User: The target is an autophagy-related protein from Steinernema, and the binder is a 70-residue minibinder.

Target: MSSFTPFKKLHSLEKRKSLHEELTRNCPDSFPVICEKSSSSTMPHLVKPRFVVKGKLTVGNFIRHVRARLALTEEETIFVFVKNTIPQMTTTIGELYYKHAEEDGFLYMTYQEESVYGN

Starting design: MKLEPLNEEDKKELLKLFEEFPLIPSEDEKYYQIKLKNGKEVIIPFDDSNLKENMKAEEIIEYYEKRLKQ

Co-folded model of the target and the binder:
């Protein structure tokens, strides 16, 4: 049984801000993204849920990377949420970061399996 | 792409970065340009195979140094 600690619990606000500053120095054209399993989801956790992502990358292509890291088949669907909404696939990471980045300098996303309530 | 030699401190900084954060390039650019504390800029190539299975940080650096020597 694997143990998982959310990024906000793993690091204090001050440490997260420090990590953001370091990442900005290393990769000025990119944005830090935390993509973690929704607490209500039964999916596996990402081994590395912390990403540095080019701002021009679309949400759709970011999800493709997440799917590959979860080894999902073409029949398996996931949803990715930002602030309780599903972003459009053509929205860029840079746009999401501008709108939704938190005080610590990170953009937070969650993923979960397709809801069974709709079918 | 310019390939600069990496000293041991450069490698240590890169290892720390890669261990903590997978780097996701843009659709049109399969490279990451990383600025080290000492001002050196390092260009790390990424291909689609890294997206399915994370390479260890050491393997990425070894790949870089191999290409440096041709």
């Amino acid at each position: 049984m694997s143990s998982f600690t959310p990024f906000k619990k793993l690091h204090s606000l001050e440490k997260r801000k420090s990590l953001h500053e370091e990442l900005t120095r290393n990769c000025p054209d990119s944005f830090p993204v935390i993509c973690e399993k929704s607490s209500s989801s039964t999916m596996p956790h990402l081994v590395k849920p912390r990403f540095v992502v080019k701002g021009k990358l679309t949400v759709g292509n970011f999800i493709r990377h997440v799917r590959a890291r979860l080894a999902l088949t073409e029949e398996e669907t996931i949803f990715v949420f930002v602030k309780n909404t599903i972003p459009q696939m053509t929205t860029t990471i840079g746009e999401l970061y501008y709108k939704h980045a938190e005080e610590d300098g990170f953009l937070y996303m969650t993923y979960q399996e397709e809801s069974v309530y709709g079918n | 792409m310019k390939l600069e030699p990496l000293n041991e401190e450069d490698k240590k900084e890169l290892l720390k970065l890669f261990e903590e954060f997978p780097l996701i390039p843009s659709e049109d650019e399969k490279y990451y340009q990383i600025k080290l504390k000492n001002g050196k800029e390092v260009i790390i190539p990424f291909d689609d195979s890294n997206l399915k299975e994370n390479m260890k940080a050491e393997e990425i650096i070894e790949y870089y140094e191999k290409r440096l020597k041709q």

How does the starting design sit on the target?

Reply: Its first strand pairs with a target strand, making backbone hydrogen bonds from binder Pro22 to target Val52 and from binder Ile24 to target Val52 and Lys54. Binder Phe21 nestles among target Leu23, Arg50, Phe51, Val52 and Phe106, while Ile24 lies against target Phe51, Val53, Leu57 and His65.

On the binder's second strand, Tyr32 meets target Cys27, Ser30, Val52 and Lys54, and binder Ile34 and Lys35 hold target Asn26. Polar contacts line the edges, including a hydrogen bond from binder Asn54 to target Arg69.

All structures and binding changes here are computed by a model, not measured.

User: What does I34S do to this design?

Reply: I34S ranks far worse, so the starting design remains the running best. Binder Ile34 rests against target Asn26, but the serine candidate cannot be placed reliably on the target, so its contacts are unknown. A small polar side chain probably lacks the hydrophobic bulk that supports the second strand here.

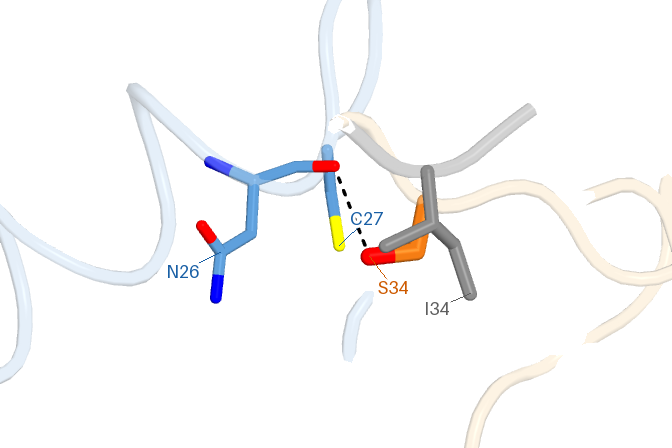
Binder mutation I34S is shown with the old side chain in gray, the new one in orange, and target Asn26 and Cys27 in blue. Here and below, any dashes link polar atoms that lie close in one sampled model; a bond that most other predictions lack is treated as absent in the text.

User: What about I24F+K35M?

Reply: I24F+K35M is predicted to diminish binding and is set aside. Binder Ile24 normally fills the site around target Phe51 and Val53, and binder Lys35 bonds to target Asn26 through its backbone. No trustworthy arrangement emerges for the candidate. Phenylalanine may be too bulky for that site, but either mutation could be responsible.

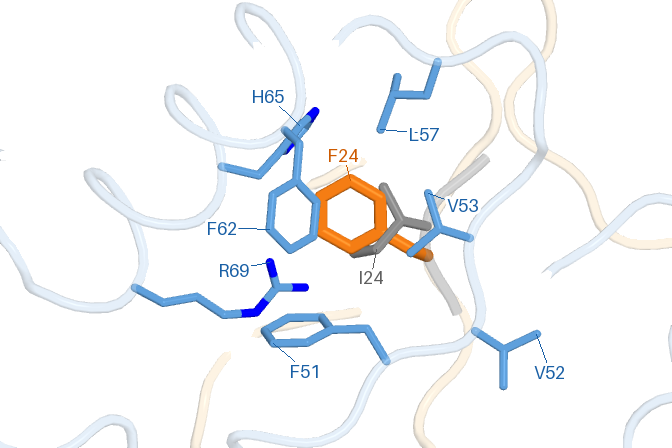
Binder mutation I24F is shown among target Phe51, Val52, Val53, Leu57, Phe62, His65 and Arg69.

User: How does P22I fare?

Reply: P22I ranks better and becomes the running best. Like proline, binder Ile22 touches target Lys48 and Phe51 and pairs with Val52. It also reaches target Arg69 and adds a backbone hydrogen bond to Arg50. Proline has no amide hydrogen to donate, so replacing it plausibly lets the strand pairing extend.

Nearby, binder Glu20 gains a salt bridge with target Arg50, and the backbone of binder Phe18 bonds to target Lys48. The gain comes even though binder Ile24 loses touch with target Leu57 and binder Lys16 approaches the similarly charged target Lys15.

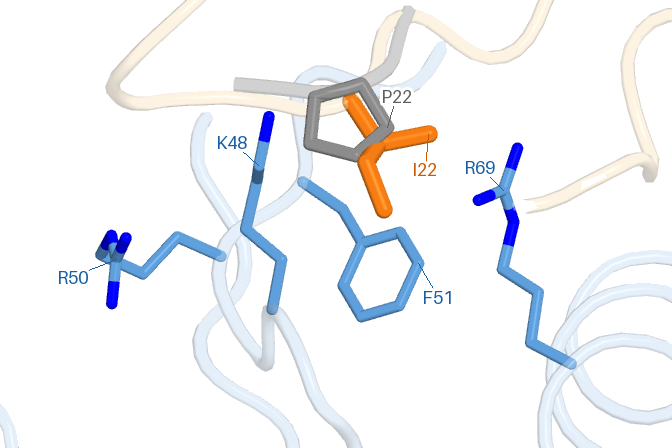
Binder mutation P22I is shown with target Lys48, Arg50, Phe51 and Arg69.

User: And I34V on that background?

Reply: I34V ranks about level with the running best and is not kept. Valine leans on target Asn26 just as isoleucine does. Taken with the serine result, this suggests that binder position 34 can spare a methyl group if it stays branched and hydrophobic.

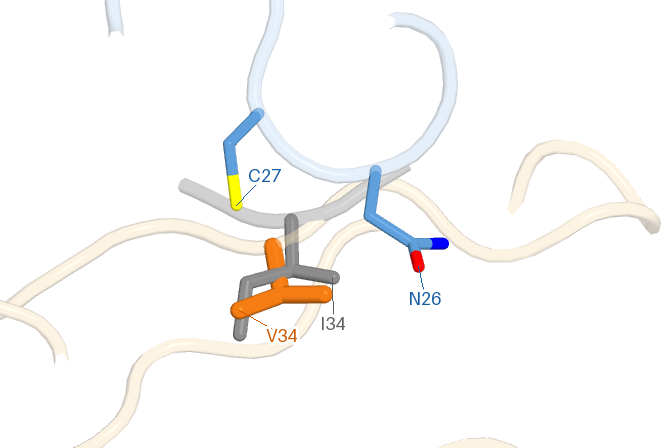
Binder mutation I34V is shown beside target Asn26 and Cys27.

User: What happens with S26E?

Reply: S26E leaves predicted binding essentially unchanged, so serine stays. Either residue in this binder loop lies against target Lys54 and Lys56. An acid might seem suited to those lysines, but no salt bridge forms with them. Elsewhere, binder Glu13 loses the salt bridge it makes with target Arg25 in the running best.

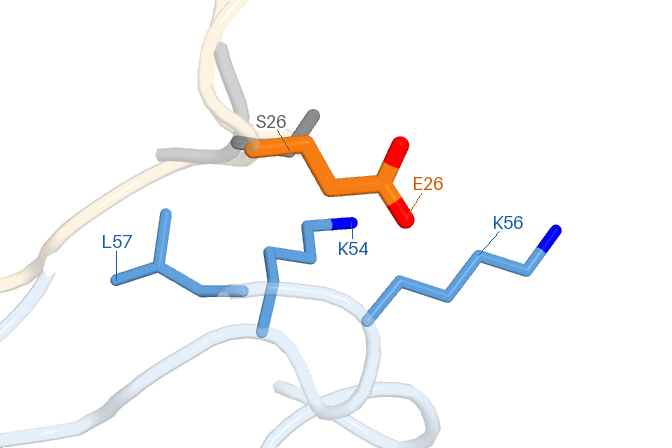
Binder mutation S26E is shown near target Lys54, Lys56 and Leu57.

User: How does K37L compare?

Reply: K37L ranks about the same and is not carried forward. Binder Lys37, in a loop, touches target Arg25, putting like charges close together. Leucine keeps the contact without the charge, but the bridge from binder Glu13 to that arginine disappears. The effects may cancel, or both may be minor.

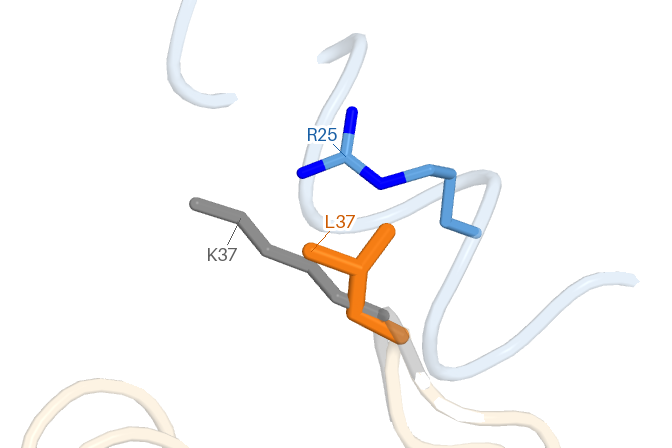
Binder mutation K37L is shown next to target Arg25.

User: What does S26E+Y32F give?

Reply: S26E+Y32F is expected to bind about as well as the running best, and neither mutation is retained. Binder Glu26 again touches target Lys54 and Lys56. Without the hydroxyl, binder Phe32 still meets target Cys27 and Lys54, but loses tyrosine's hydrogen bonds and its packing against target Ser30 and Val52.

Binder Leu23 also leaves target Val52, and binder Glu13 loses its salt bridge, while the backbone of binder Leu51 gains a bond to target Arg69. The tyrosine's hydrogen bonds seem dispensable, at least in this combination.

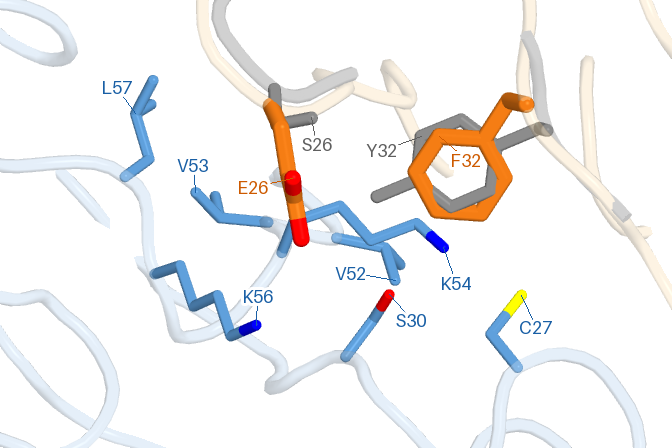
Binder mutations S26E+Y32F are shown with target residues including Cys27, Ser30, Val52, Lys54 and Lys56.

User: What about K52D?

Reply: K52D makes no appreciable difference to the ranking, so lysine stays. Neither residue at this binder loop position has a lasting contact with the target, which may be why reversing the charge matters so little.

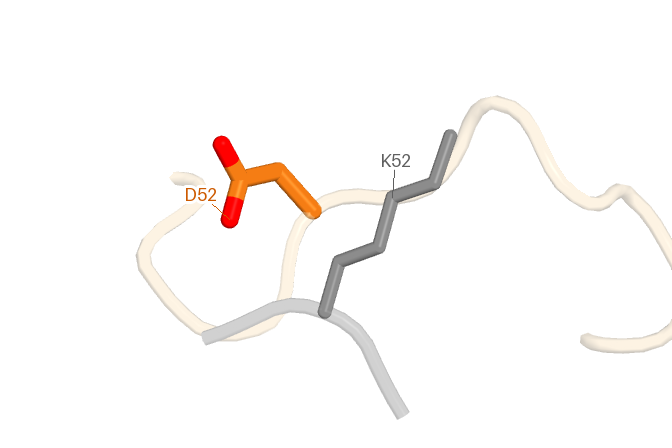
Binder mutation K52D is shown with no target residue close enough to draw.

User: And E27D?

Reply: With E27D, predicted binding holds steady and the running best stands. Binder Glu27 touches target Asn61 from a loop and forms a salt bridge with target Arg64. The shorter aspartate does both and adds a hydrogen bond to Asn61, with no evident benefit.

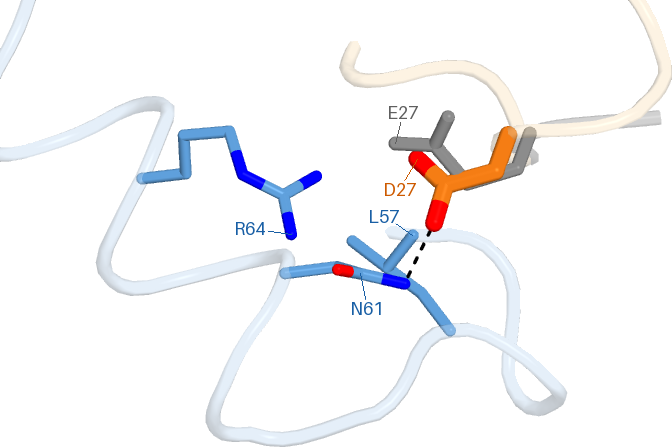
Binder mutation E27D is shown with target Leu57, Asn61 and Arg64.

User: How does E53T do?

Reply: E53T ranks on a par with the running best and is left out. Threonine in this binder loop rests against target Arg69 as glutamate does, so that contact apparently needs no negative charge. Binder Glu13 again loses its bridge to target Arg25.

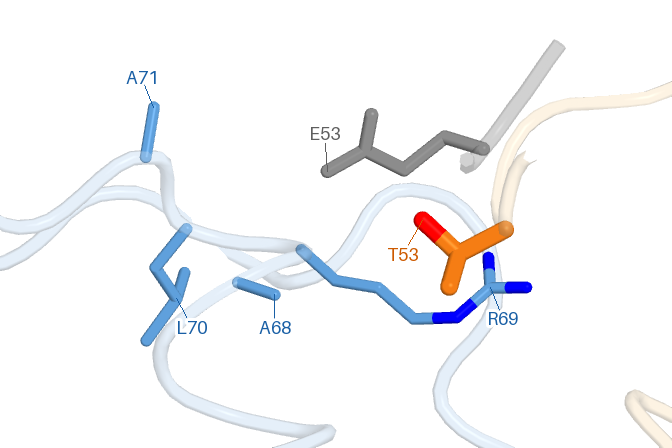
Binder mutation E53T is shown near target Ala68, Arg69, Leu70 and Ala71.

User: What is the effect of E19Q?

Reply: E19Q is predicted to be neutral and is not adopted. Binder residue 19, in the first helix, bonds to target Lys48 through its backbone, which glutamine can do equally well.

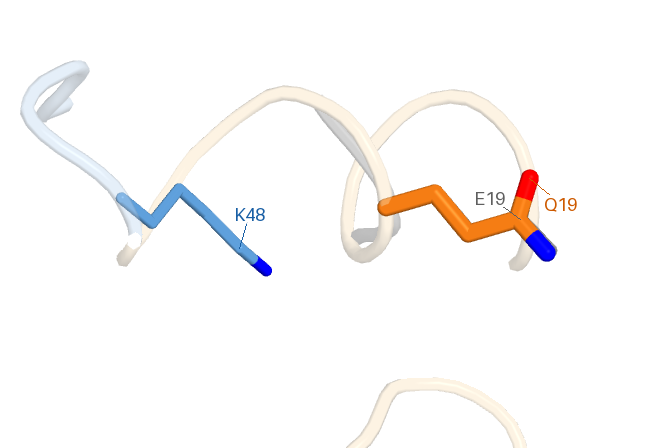
Binder mutation E19Q is shown beside target Lys48.

User: What happens with L23P?

Reply: The L23P candidate is expected to be a weaker binder, so leucine stays. Binder Leu23 lies against target Val52, whereas proline only grazes it. Binder Glu13 and Glu19 also lose their links to target Arg25 and Lys48, although binder Ile24 regains target Leu57.

Because S26E+Y32F loses the same Val52 contact without a net penalty, the likelier problem is proline's constrained backbone in the middle of the pairing strand.

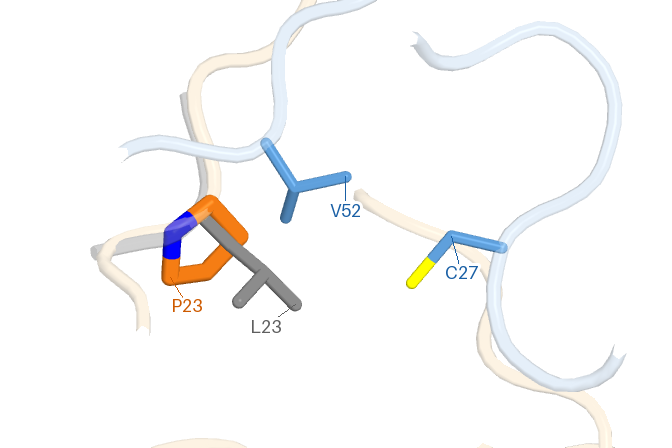
Binder mutation L23P is shown with target Cys27 and Val52.

User: How about I22E?

Reply: I22E ranks much the same, and isoleucine is retained. Binder Glu22 preserves the backbone bonds to target Arg50 and Val52 and still touches Phe51 and Arg69, now forming a salt bridge with the latter. Both it and binder Glu19 lose contact with target Lys48. That such different side chains perform alike supports the idea that the gain over proline comes from the backbone.

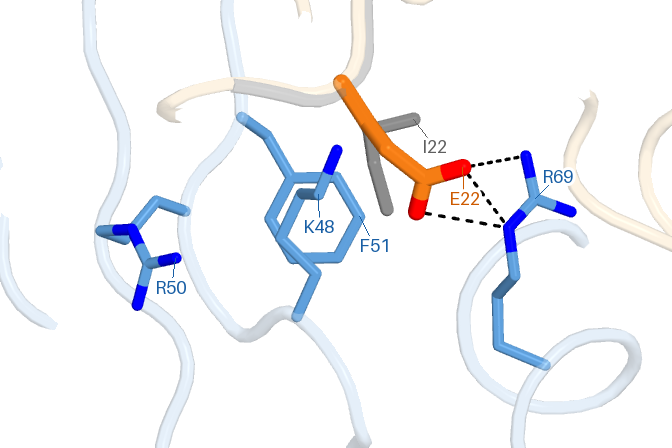
Binder mutation I22E is shown with target Lys48, Arg50, Phe51 and Arg69.

User: What does P45E+K52Y do?

Reply: P45E+K52Y is predicted to boost binding, and both mutations join P22I in the running best. Binder position 45 is in the third strand and position 52 in a loop, and neither engages the target consistently before or after. The contacts therefore do not explain the gain, and neither mutation can be credited alone.

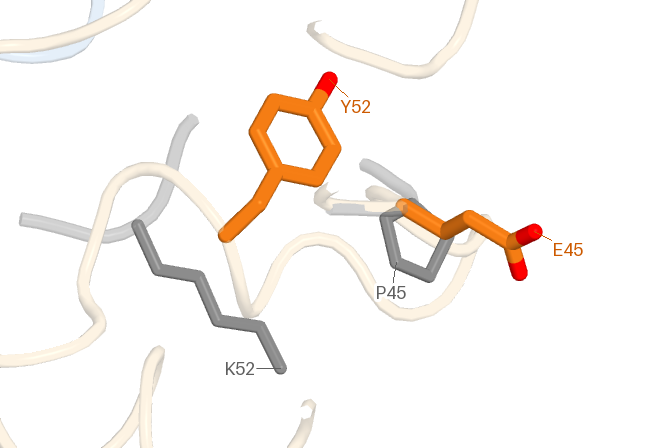
Binder mutations P45E+K52Y are shown with the old binder laid onto the new pose and no target residue near enough to draw.

User: And E53K?

Reply: E53K ranks better and is carried forward. In the preceding design, binder Glu53 touches and hydrogen-bonds to target His65, while its backbone bonds to target Arg69. Lysine keeps only the backbone bond, but its neighbours move in: binder Leu51 settles against target His65, and binder Tyr52 against target Arg64 and His65.

The benefit is probably indirect, through how the loop sits on this target helix. Simply removing the acid may not suffice, since E53T is neutral, though that candidate lacks Tyr52.

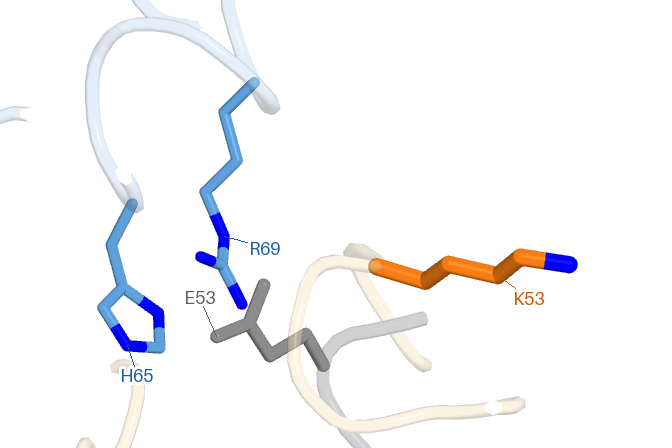
Binder mutation E53K is shown near target His65 and Arg69.

User: How does F18L+K53E compare?

Reply: Predicted binding diminishes with F18L+K53E, so the pair is dropped. Binder Leu18 keeps phenylalanine's backbone bond to target Lys48. Binder Glu53 trades a backbone bond with target Arg69 for packing and a salt bridge, and binder Leu17 picks up target Asn26. However, binder Leu51 leaves target His65, and binder Tyr52 leaves both Arg64 and His65. That lost packing may outweigh the new charge pair, although this candidate alone cannot separate the mutations.

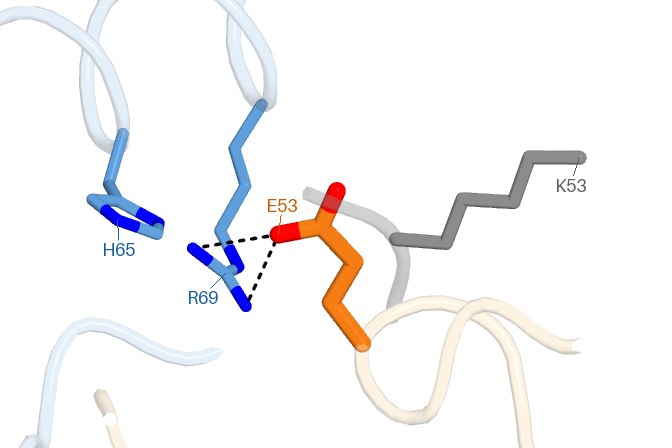
Binder mutation K53E is shown near target His65 and Arg69.

User: What about F18L by itself?

Reply: F18L alone ranks about even with the running best and is not kept. This position in the binder's first helix reaches target Lys48 through its backbone with either side chain. The result points to K53E as the source of the paired candidate's loss.

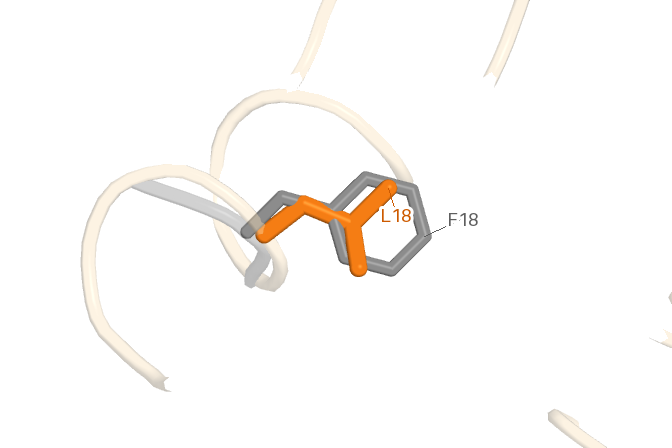
Binder mutation F18L is shown with no target residue within drawing distance.

User: What does Y52E do?

Reply: Y52E ranks worse, so tyrosine stays. Binder Tyr52 lies across target Arg64, His65 and Ala68, while glutamate finds no stable partner. A new hydrogen bond from binder Tyr32 to the backbone of target Lys54 does not make up the difference. The ring seems to supply a broad packing surface that lysine, aspartate and glutamate do not offer here.

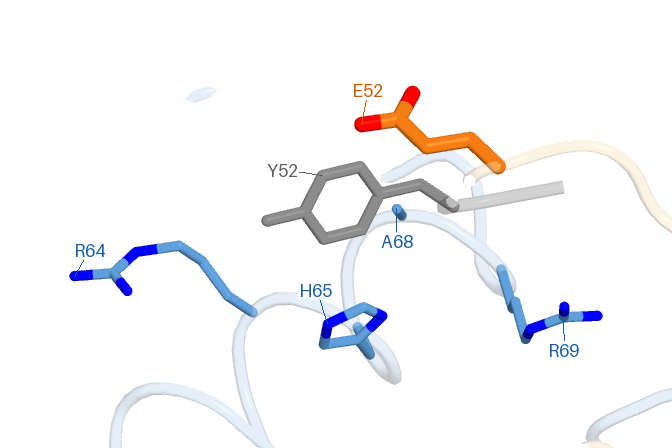
Binder mutation Y52E is shown with target Arg64, His65, Ala68 and Arg69.

User: How does D10E+S26E fare?

Reply: D10E+S26E brings no real change in predicted binding, and neither mutation is kept. Binder position 10, in the first helix, has no persistent target contact with either acid, and position 26 touches target Lys54 either way. Binder Glu27 gains a hydrogen bond to target Asn61, while binder Tyr32 loses packing against target Ser30 and Val52.

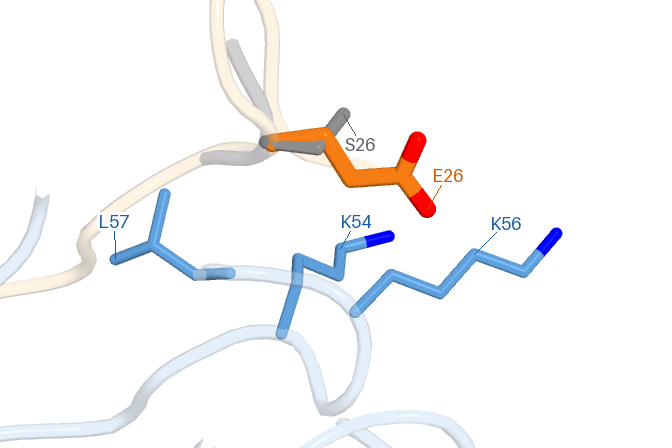
Binder mutation S26E is shown beside target Lys54, Lys56 and Leu57.

User: Which design is best overall?

Reply: The design carrying P22I+P45E+K52Y+E53K. It ranks far better than the start, and its interface is predicted with confidence.

Final design: MKLEPLNEEDKKELLKLFEEFILIPSEDEKYYQIKLKNGKEVIIEFDDSNLYKNMKAEEIIEYYEKRLKQ

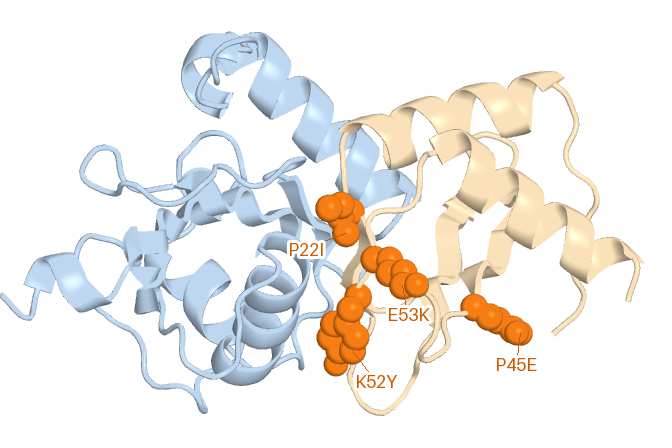
The whole final complex is shown with the target in pale blue, the binder in pale orange, and the side chains changed by P22I+P45E+K52Y+E53K as orange spheres.

User: What does this target want from a binder?

Reply: The predictions favor a binder strand whose positions 22 and 24 pair with the backbone of target Arg50, Val52 and Lys54. Position 22 accepts isoleucine or glutamate, apparently because it mainly needs a free backbone amide. Binder Phe21 and Ile24 look like the hydrophobic anchors, judging from their contacts, although neither is mutated alone.

On the binder's second strand, the predictions favor isoleucine or valine at 34 against target Asn26, and tolerate either tyrosine or phenylalanine at 32. In the binder loop facing target Arg64, His65, Ala68 and Arg69, they favor tyrosine at 52 with lysine at 53. Binder Glu45 accompanies these, but its own contribution is unknown. The substitutions tried at binder positions 10, 18, 19, 26, 27 and 37 matter little.

The binder choices to avoid are proline at 22 or 23, serine at 34, the I24F+K35M pair, and glutamate at 52 or 53 once that loop is seated. Although the target surface is rich in lysine and arginine, placing more acids beside them brings no predicted gain, so the predictions favor strand pairing and close packing over added charge pairs.